# Side-chain preferences of a helical minibinder against an AraC family regulator

The chemical problem at this site is one of mixed character. The target, an AraC family transcriptional regulator, presents strands, loops and part of a helix on which aromatic and aliphatic side chains lie among charged and polar groups. A binder must cover the nonpolar surface while repaying the cost of any water it displaces from the rest.

Target sequence: MINLDKLAEIFASGTYEIEDVYRLVIQPKSILREFTTVKHGFLFIIRGGARICVNGTVYELHPGSVFHAAPGMQLDSQVIGQSEFEYYSLFYRLDKLGDVNCTHECDSHFKLEPGANPRVIELLIMLHQNAHTSGGIGKLRIKELFLSIMHQVLIGCRYRESGSSPSKRVIEEAIAYINGHYMNPITLDELAELHAMSTKRFSYFFHKYTGFRPIDYVVNYRMERASDLLKAGNFPIRDIAVSVGYANPLYFSRLFKKKFGVSPSAYTHKLDNHIY

Starting minibinder, 73 residues: MDEEKQKLIEKIQALLDILMKYFKEGKMTQEQAEKFFAIYWDANALMPDEEATKKSLEIILKRLEKLKEEVEK

The predicted pose of the binder on its target:
């Protein structure tokens, strides 16, 4: 699943240029085999449908679908149905500035399903008409239109995501909260209250989407962080316990041994033997 | 497959490769690139089709030759 906020940040804050915008109308039964992408690009499907396969992942595209690929990807495509396949393709170049994690989404292939939206079609028509305009004001207009399109697409995706799984979004936010606050006391009541749920409902959905009861997830996360600190070396066991949220090092050691099969002290000795 | 059709297919593929190179090098206008990809889709549908006629392949070849001249102008 693509991270919509990270994708939005790339275009809201990054440096990029819109290089090409094309409109294509393709006959039924048309195929492309082993087509290698040359640029980062989006396809915006207007009417008809197609199947695209990338490295064993099959995408079925229909009106309103948005597909993305990065350079050097090999696509097998087939027009589906009896209708002409009409789409806009948009190619862009992304300059690598700032956080590398912000560009990660644009280096992958994915599909977005914002739903069919007449406003997006109107913006695509205008973008296509303006794509050949030279000069700084023309480039500004092209980016304005592209950002408007992306905003509408991402809002549509966010709306459909919320409508289909509001409890999943709550659990994802809860995981982010745990990962940022694990070193402090965390209670089930606190987590449920932060997300406006009963403890019973919160526990049910948390287990449904993560496979953990909420507090078991916190303990597991703390133990993983403790193992990272032990691997880094040069920290007393008591200090590691406190840093991951345990005032009592004996209790910490018991939990650690339960997860890793050995005490923290023995775990450190194993690491020293491997360094040998 | 008849020998004349195979020769047409080989010529078509050679032009597709040349025009793809021109596209990658940024030598096409928006309209030329749209024409190229429309022909590219049509050619890829016809070349493996046993029922494709020699005439249909000749039409594809002519479209590619005309486009190549336009791009090289």
């Amino acid at each position: 699943m693509i991270n919509l906020d990270k994708l939005a940040e790339i275009f809201a804050s990054g440096t990029y240029e819109i290089e090409d915008v094309y409109r294509l109308v393709i006959q039924p039964k048309s195929i492309l085999r082993e087509f290698t992408t040359v640029k980062h690009g989006f396809l915006f499907i207007i009417r008809g449908g197609a199947r695209i396969c990338v490295n064993g992942t099959v995408y079925e595209l229909h009106p309103g679908s948005v597909f993305h690929a990065a350079p050097g990807m090999q696509l097998d495509s087939q027009v589906i149905g009896q209708s002409e396949f009409e789409y806009y393709s948009l190619f862009y170049r992304l300059d690598k500035l700032g956080d590398v994690n912000c560009t990660h989404e644009c280096d992958s292939h994915f599909k977005l399903e914002p739903g069919a939206n007449p406003r997006v079609i109107e913006l695509l028509i205008m973008l296509h008409q303006n794509a050949h305009t030279s000069g700084g004001i023309g480039k500004l207009r092209i980016k304005e239109l592209f950002l408007s399109i992306m905003h509408q697409v991402l809002i549509g995706c966010r709306y459909r995501e919320s409508g289909s799984s509001p409890s999943k979004r709550v659990i994802e936010e809860a995981i982010a909260y745990i990962n940022g606050h694990y070193m402090n006391p965390i209670t089930l009541d606190e987590l449920a209250e932060l997300h406006a749920m009963s403890t019973k409902r919160f526990s049910y959905f948390f287990h449904k989407y993560t496979g953990f009861r909420p507090i078991d997830y916190v303990v597991n996360y703390r133990m993983e962080r403790a193992s990272d600190l032990l691997k880094a070396g040069n920290f007393p066991i008591r200090d590691i316990a406190v840093s991951v949220g345990y005032a009592n090092p004996l209790y910490f050691s018991r939990l650690f041994k339960k997860k890793f099969g050995v005490s923290p002290s023995a775990y450190t000795h194993k690491l020293d033997n491997h360094i040998y | 497959m008849d020998e004349e059709k195979q020769k047409l297919i080989e010529k078509i593929q050679a032009l597709l490769d040349i025009l793809m190179k021109y596209f990658k090098e940024g030598k096409m206008t928006q309209e030329q690139a749209e024409k190229f990809f429309a022909i590219y889709w049509d050619a890829n549908a016809l070349m493996p089709d046993e029922e494709a006629t020699k005439k249909s392949l000749e039409i594809i070849l002519k479209r590619l030759e005309k486009l190549k001249e336009e791009v090289e102008k």

The binder meets the target through its first two helices. Each variant is made from the baseline, the best design so far, and compared with it. All structures and effects on binding are computed, not measured, and reflect a prediction model's assessment of the interface.

## 1. Asn44 to Ser

The predicted consequence of swapping Asn44 to Ser is stronger binding. On the binder's second helix, asparagine simply rests against target Leu32. Serine keeps that contact and hydrogen-bonds to the backbone of target Ile31 and Arg33, suggesting that a short hydroxyl side chain fits this loop well. Binder Phe23 also gains contact with target Lys39. Ser44 enters the baseline.

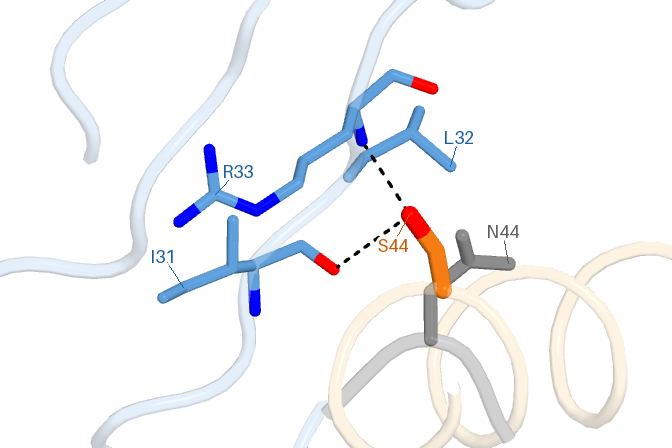
Asn44 to Ser beside target Ile31, Leu32 and Arg33, with the old side chain gray, the new one orange and target residues blue. In every panel, a dashed line is a polar contact in that particular model; the text goes by what most predictions agree on, which may be fewer bonds.

## 2. Glu34 to Lys

Relative to the baseline, Glu34 to Lys is predicted to bind far worse. This second-helix glutamate lies against target Tyr22 and hydrogen-bonds to His128 and the Arg23 backbone. With lysine, the model cannot place the binder reliably, so no new contacts can be described. Replacing an anionic acceptor with a cationic donor plausibly breaks that network. Glu34 stays.

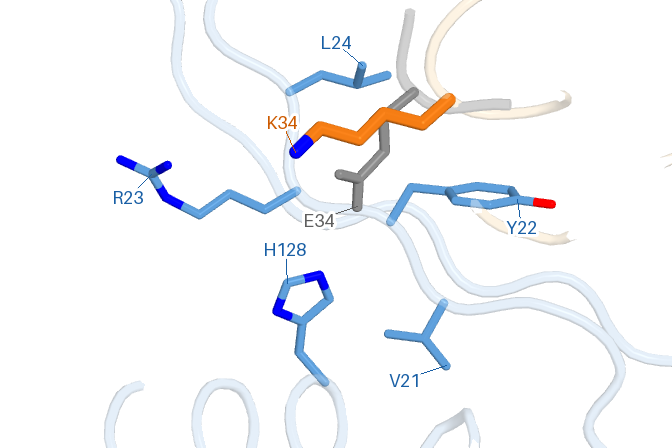
Glu34 to Lys near target Tyr22, Arg23 and His128.

## 3. Gln30 to Val

Gln30 to Val, placed in the baseline, shifts predicted binding sharply for the worse. From the second helix, glutamine touches target Tyr22 and His128 and hydrogen-bonds to the backbones of Val21 and His128. Valine contacts Tyr22 and His132 but makes neither bond, and binder Phe23 and Phe37 lose contact with target Lys39 and Tyr22, respectively. The amide's reach and polarity both seem useful, and Gln30 is retained.

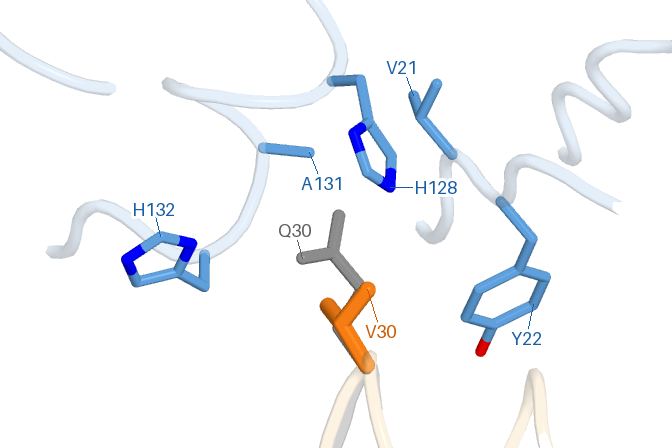
Gln30 to Val among target Val21, Tyr22, His128 and His132.

## 4. Ala38 to Asp

Per the model, Ala38 to Asp lowers affinity. The second-helix alanine only grazes target Leu24, and aspartate is similarly loose against Leu24, Val25 and Ile26. A short carboxylate may lose some hydration here without finding a partner. Although binder Met20 gains contact with target Val38, the swap is dropped.

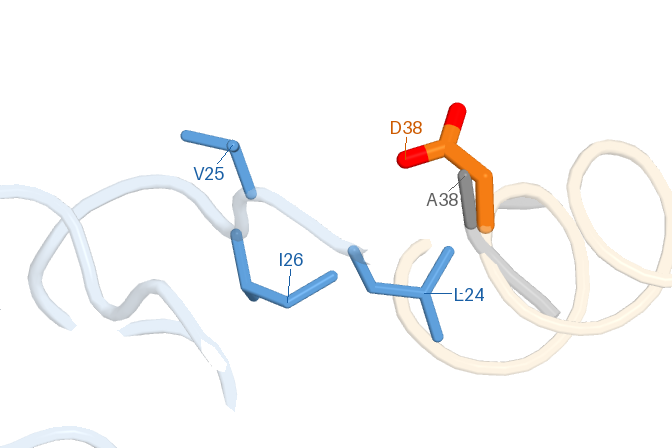
Ala38 to Asp opposite target Leu24, Val25 and Ile26.

## 5. Phe37 to Arg

With Phe37 to Arg, predicted affinity is severely compromised. The ring, on the second helix, sits against target Tyr22, Leu24 and Phe35. Arginine keeps the first two, reaches Phe91 and hydrogen-bonds to Ser89, but gives up Phe35. Binder Ala45 gains loop contacts, while binder Phe23 separates from target Val38, Lys39 and Phe91. A hydrogen bond apparently cannot repay putting charge in this nonpolar patch and disturbing the packing nearby. Phe37 remains.

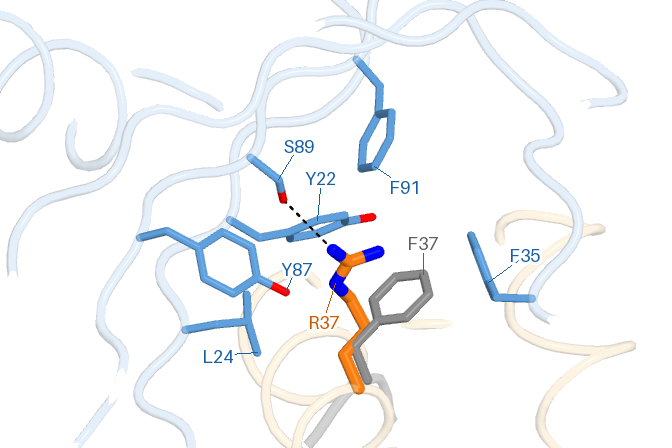
Phe37 to Arg among target Tyr22, Leu24, Phe35, Ser89 and Phe91.

## 6. Ala38 to Trp

The sequence containing Ala38 to Trp is predicted to bind more loosely. Despite its size, tryptophan only skims target Leu24, Val25 and Ile26, hardly improving on alanine. The first helix gains contacts, but binder Phe37 loses target Leu24, so the indole may disturb its neighbour without settling itself. The baseline is unchanged.

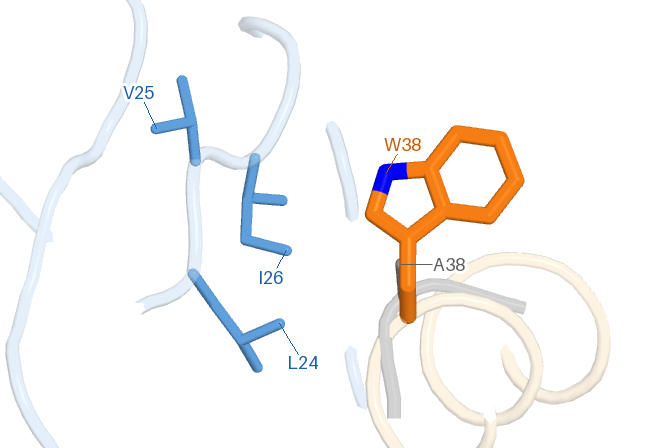
Ala38 to Trp opposite target Leu24, Val25 and Ile26.

## 7. Phe23 to Trp

Swapping Phe23 to Trp strengthens predicted binding. This first-helix ring contacts target Tyr22, Val38, Lys39 and Phe91. Tryptophan preserves all of these and adds a hydrogen bond to Tyr22. The indole probably suits the site because it supplies a donor without sacrificing aromatic surface. Trp23 is carried forward.

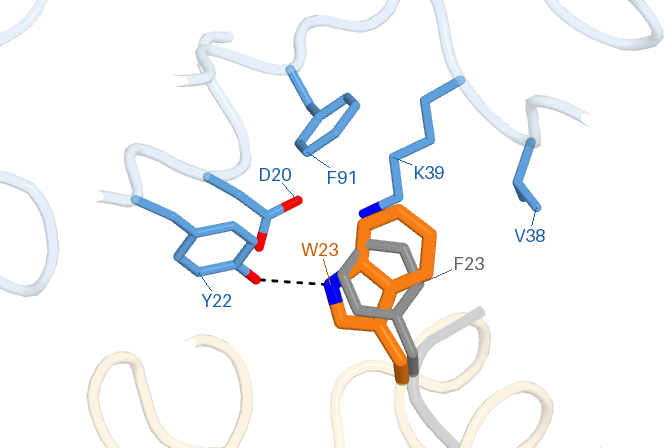
Phe23 to Trp against target Tyr22, Val38, Lys39 and Phe91.

## 8. Ala45 to Thr and Ser56 to Glu

Relative to the baseline, Ala45 to Thr with Ser56 to Glu is expected to bind better. On the second helix, Ala45 already shares a backbone-to-backbone hydrogen bond with target Ile31. Threonine keeps it, adds a side-chain bond to the same backbone and leans on Ser30. Position 56, on the third helix, makes no lasting target contact as either residue. Threonine offers the more visible explanation, but neither swap is tested alone. Both join the baseline.

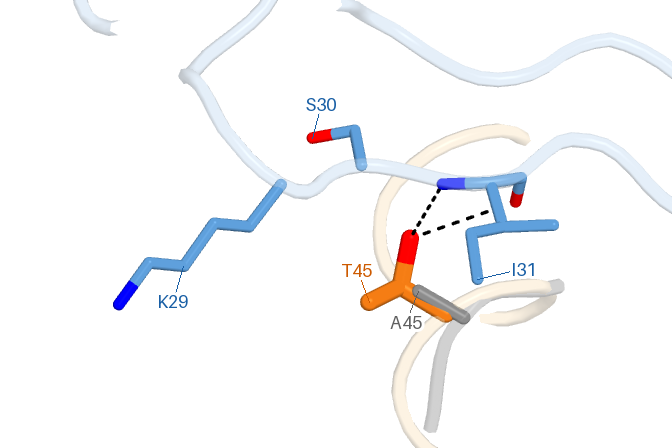
Ala45 to Thr beside target Lys29, Ser30 and Ile31.

## 9. Tyr40 to Leu

Tyr40 to Leu, introduced into the baseline, leaves predicted binding about where it was. Both side chains extend from the second helix onto target Leu32 and Phe35, so nonpolar coverage seems to matter more than aromaticity. Tyr40 is kept.

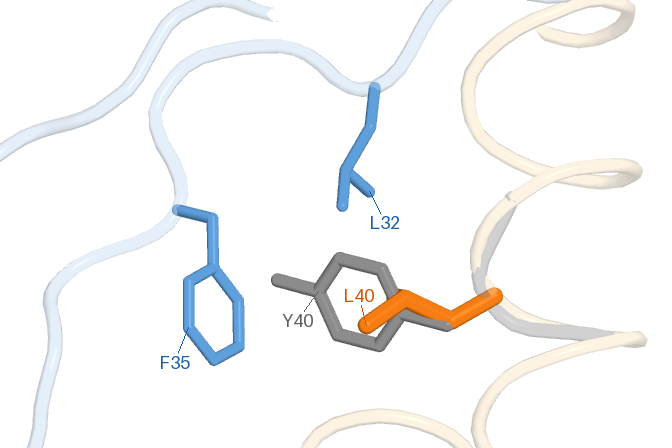
Tyr40 to Leu against target Leu32 and Phe35.

## 10. Pro48 to Ser

Per the model, Pro48 to Ser scarcely alters affinity. In the loop after the second helix, proline rests on target Arg33, whereas serine hydrogen-bonds to it. Binder Met20 also picks up target Val38. The exchange of packing for a polar contact appears roughly even, and Pro48 stays.

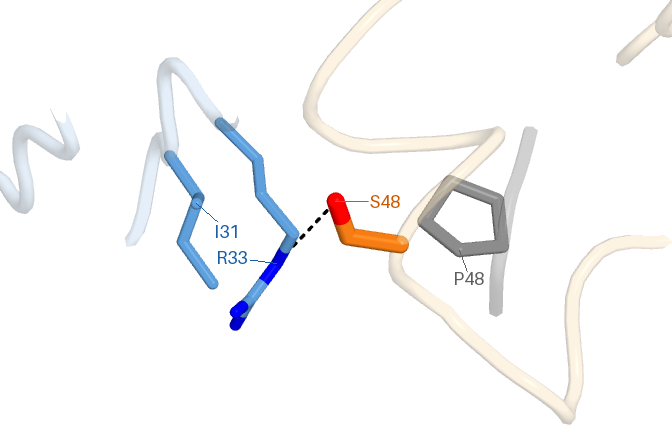
Pro48 to Ser near target Ile31 and Arg33.

## 11. Ala33 to Glu and Ala38 to Pro

For Ala33 to Glu with Ala38 to Pro, both on the second helix, predicted affinity is reduced. Glu33 retains alanine's contact with target Tyr22 but brings its charge close to target Asp20. Pro38 fits more closely than alanine against target Leu24 and Ile26, although proline generally strains helices. Binder Glu34 gains target Arg23, while binder Trp23 and Gln30 lose Tyr22, including the Trp23 hydrogen bond. Repulsion, helix distortion or both could be responsible. Neither swap is kept.

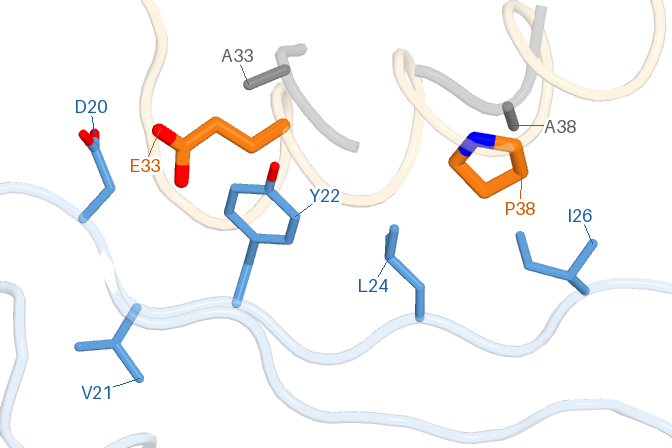
Ala33 to Glu and Ala38 to Pro near target Asp20, Tyr22, Leu24 and Ile26.

## 12. Lys24 to Leu

The sequence containing Lys24 to Leu is predicted to bind about as tightly as the baseline. From the first helix, either residue contacts target Val38, and lysine's methylenes may already supply enough nonpolar surface. Lys24 remains.

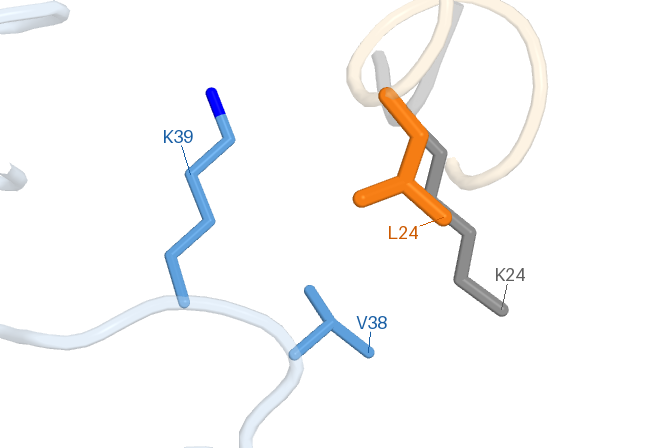
Lys24 to Leu beside target Val38 and Lys39.

## 13. Tyr40 to Phe

The predicted consequence of Tyr40 to Phe is essentially preserved binding. Contacts with target Leu32 and Phe35 persist, implying, as leucine does, that the hydroxyl contributes little. The baseline keeps tyrosine.

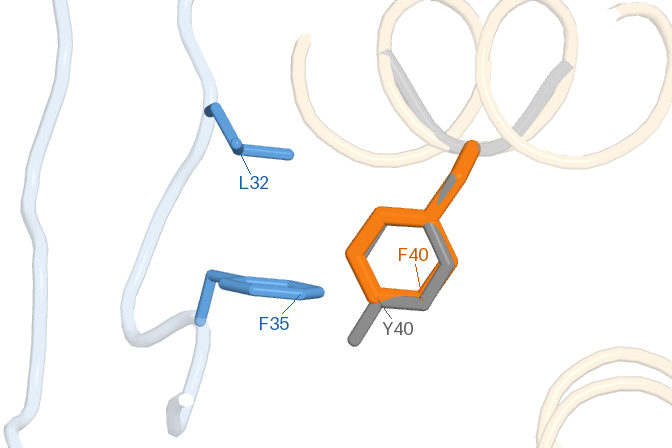
Tyr40 to Phe against target Leu32 and Phe35.

## 14. Ala38 to Glu

Relative to the baseline, Ala38 to Glu is expected to bind about the same. Where alanine grazes target Leu24, glutamate lies against it and hydrogen-bonds to the Val25 backbone; binder Glu34 also gains Leu24. The extra methylene may let this carboxylate reach a partner that aspartate misses, offsetting its cost without a net gain. Ala38 is retained.

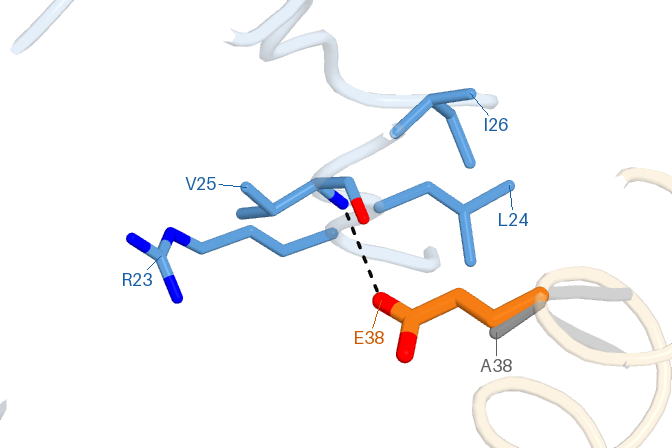
Ala38 to Glu alongside target Leu24, Val25 and Ile26.

## 15. Lys24 to Phe and Pro48 to Asp

Lys24 to Phe with Pro48 to Asp leaves predicted binding largely unmoved. Phe24 keeps lysine's contact with target Val38 and adds Lys39. Asp48, like proline, touches target Arg33, and also forms a salt bridge with it. These added contacts do not account for the flat result, though opposing effects could be hidden in the pair. Neither swap is adopted.

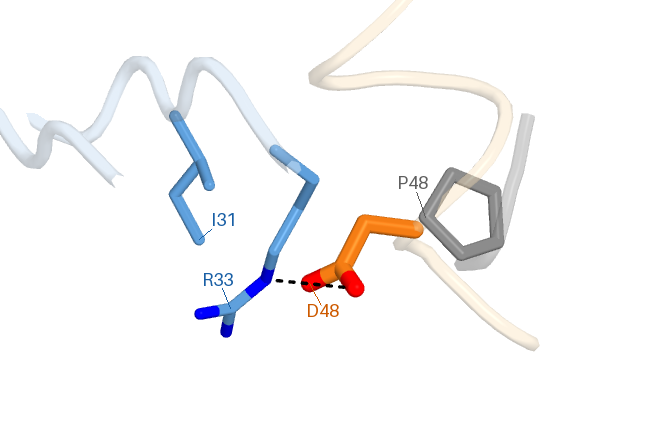
Pro48 to Asp near target Ile31 and Arg33.

## What the target asks of a binder

The best design is variant 8, which carries Phe23 to Trp, Asn44 to Ser, Ala45 to Thr and Ser56 to Glu. Its interface is modelled with confidence, and its predicted binding is far better than that of the start.

Final sequence: MDEEKQKLIEKIQALLDILMKYWKEGKMTQEQAEKFFAIYWDASTLMPDEEATKKELEIILKRLEKLKEEVEK

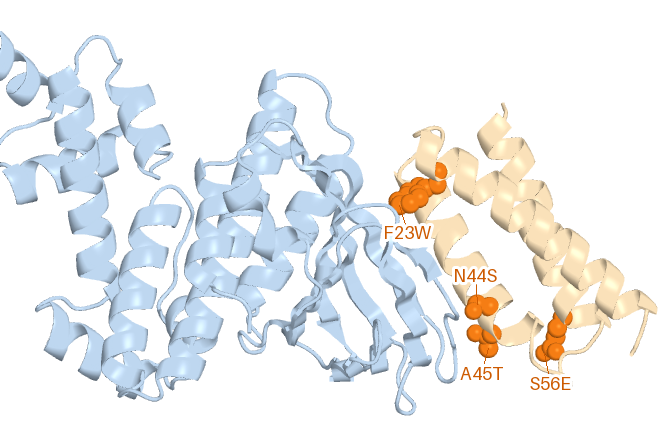
The final complex, with the target pale blue, the binder pale orange and side chains that differ from the start as orange spheres.

The predictions favor an aromatic core flanked by well-placed hydrogen bonds. Binder Phe37 covers target Tyr22, Leu24 and Phe35, while Trp23 both packs against and bonds to Tyr22. Binder Trp41 contacts target Ile26, Ser30 to Leu32, Ser77, Val79 and Phe85 and bonds to Tyr87; it looks central, although it is never varied.

On one flank, the model prefers binder Gln30 and Glu34, whose long polar side chains link target His128 to the backbone at Val21 and Arg23. On the other, it favors small hydroxyl residues against the backbone of the target's Ile31 to Arg33 loop: Ser44 and, with less certainty, Thr45. Binder position 40 accepts each large hydrophobic residue tried, and positions 24 and 48 also appear permissive.

In the binder, the predictions argue most strongly against valine at 30, lysine at 34 and arginine at 37. They also disfavor aspartate or tryptophan at 38, where alanine suffices and glutamate is tolerated, and the pairing of Pro38 with Glu33, which puts an acid beside target Asp20.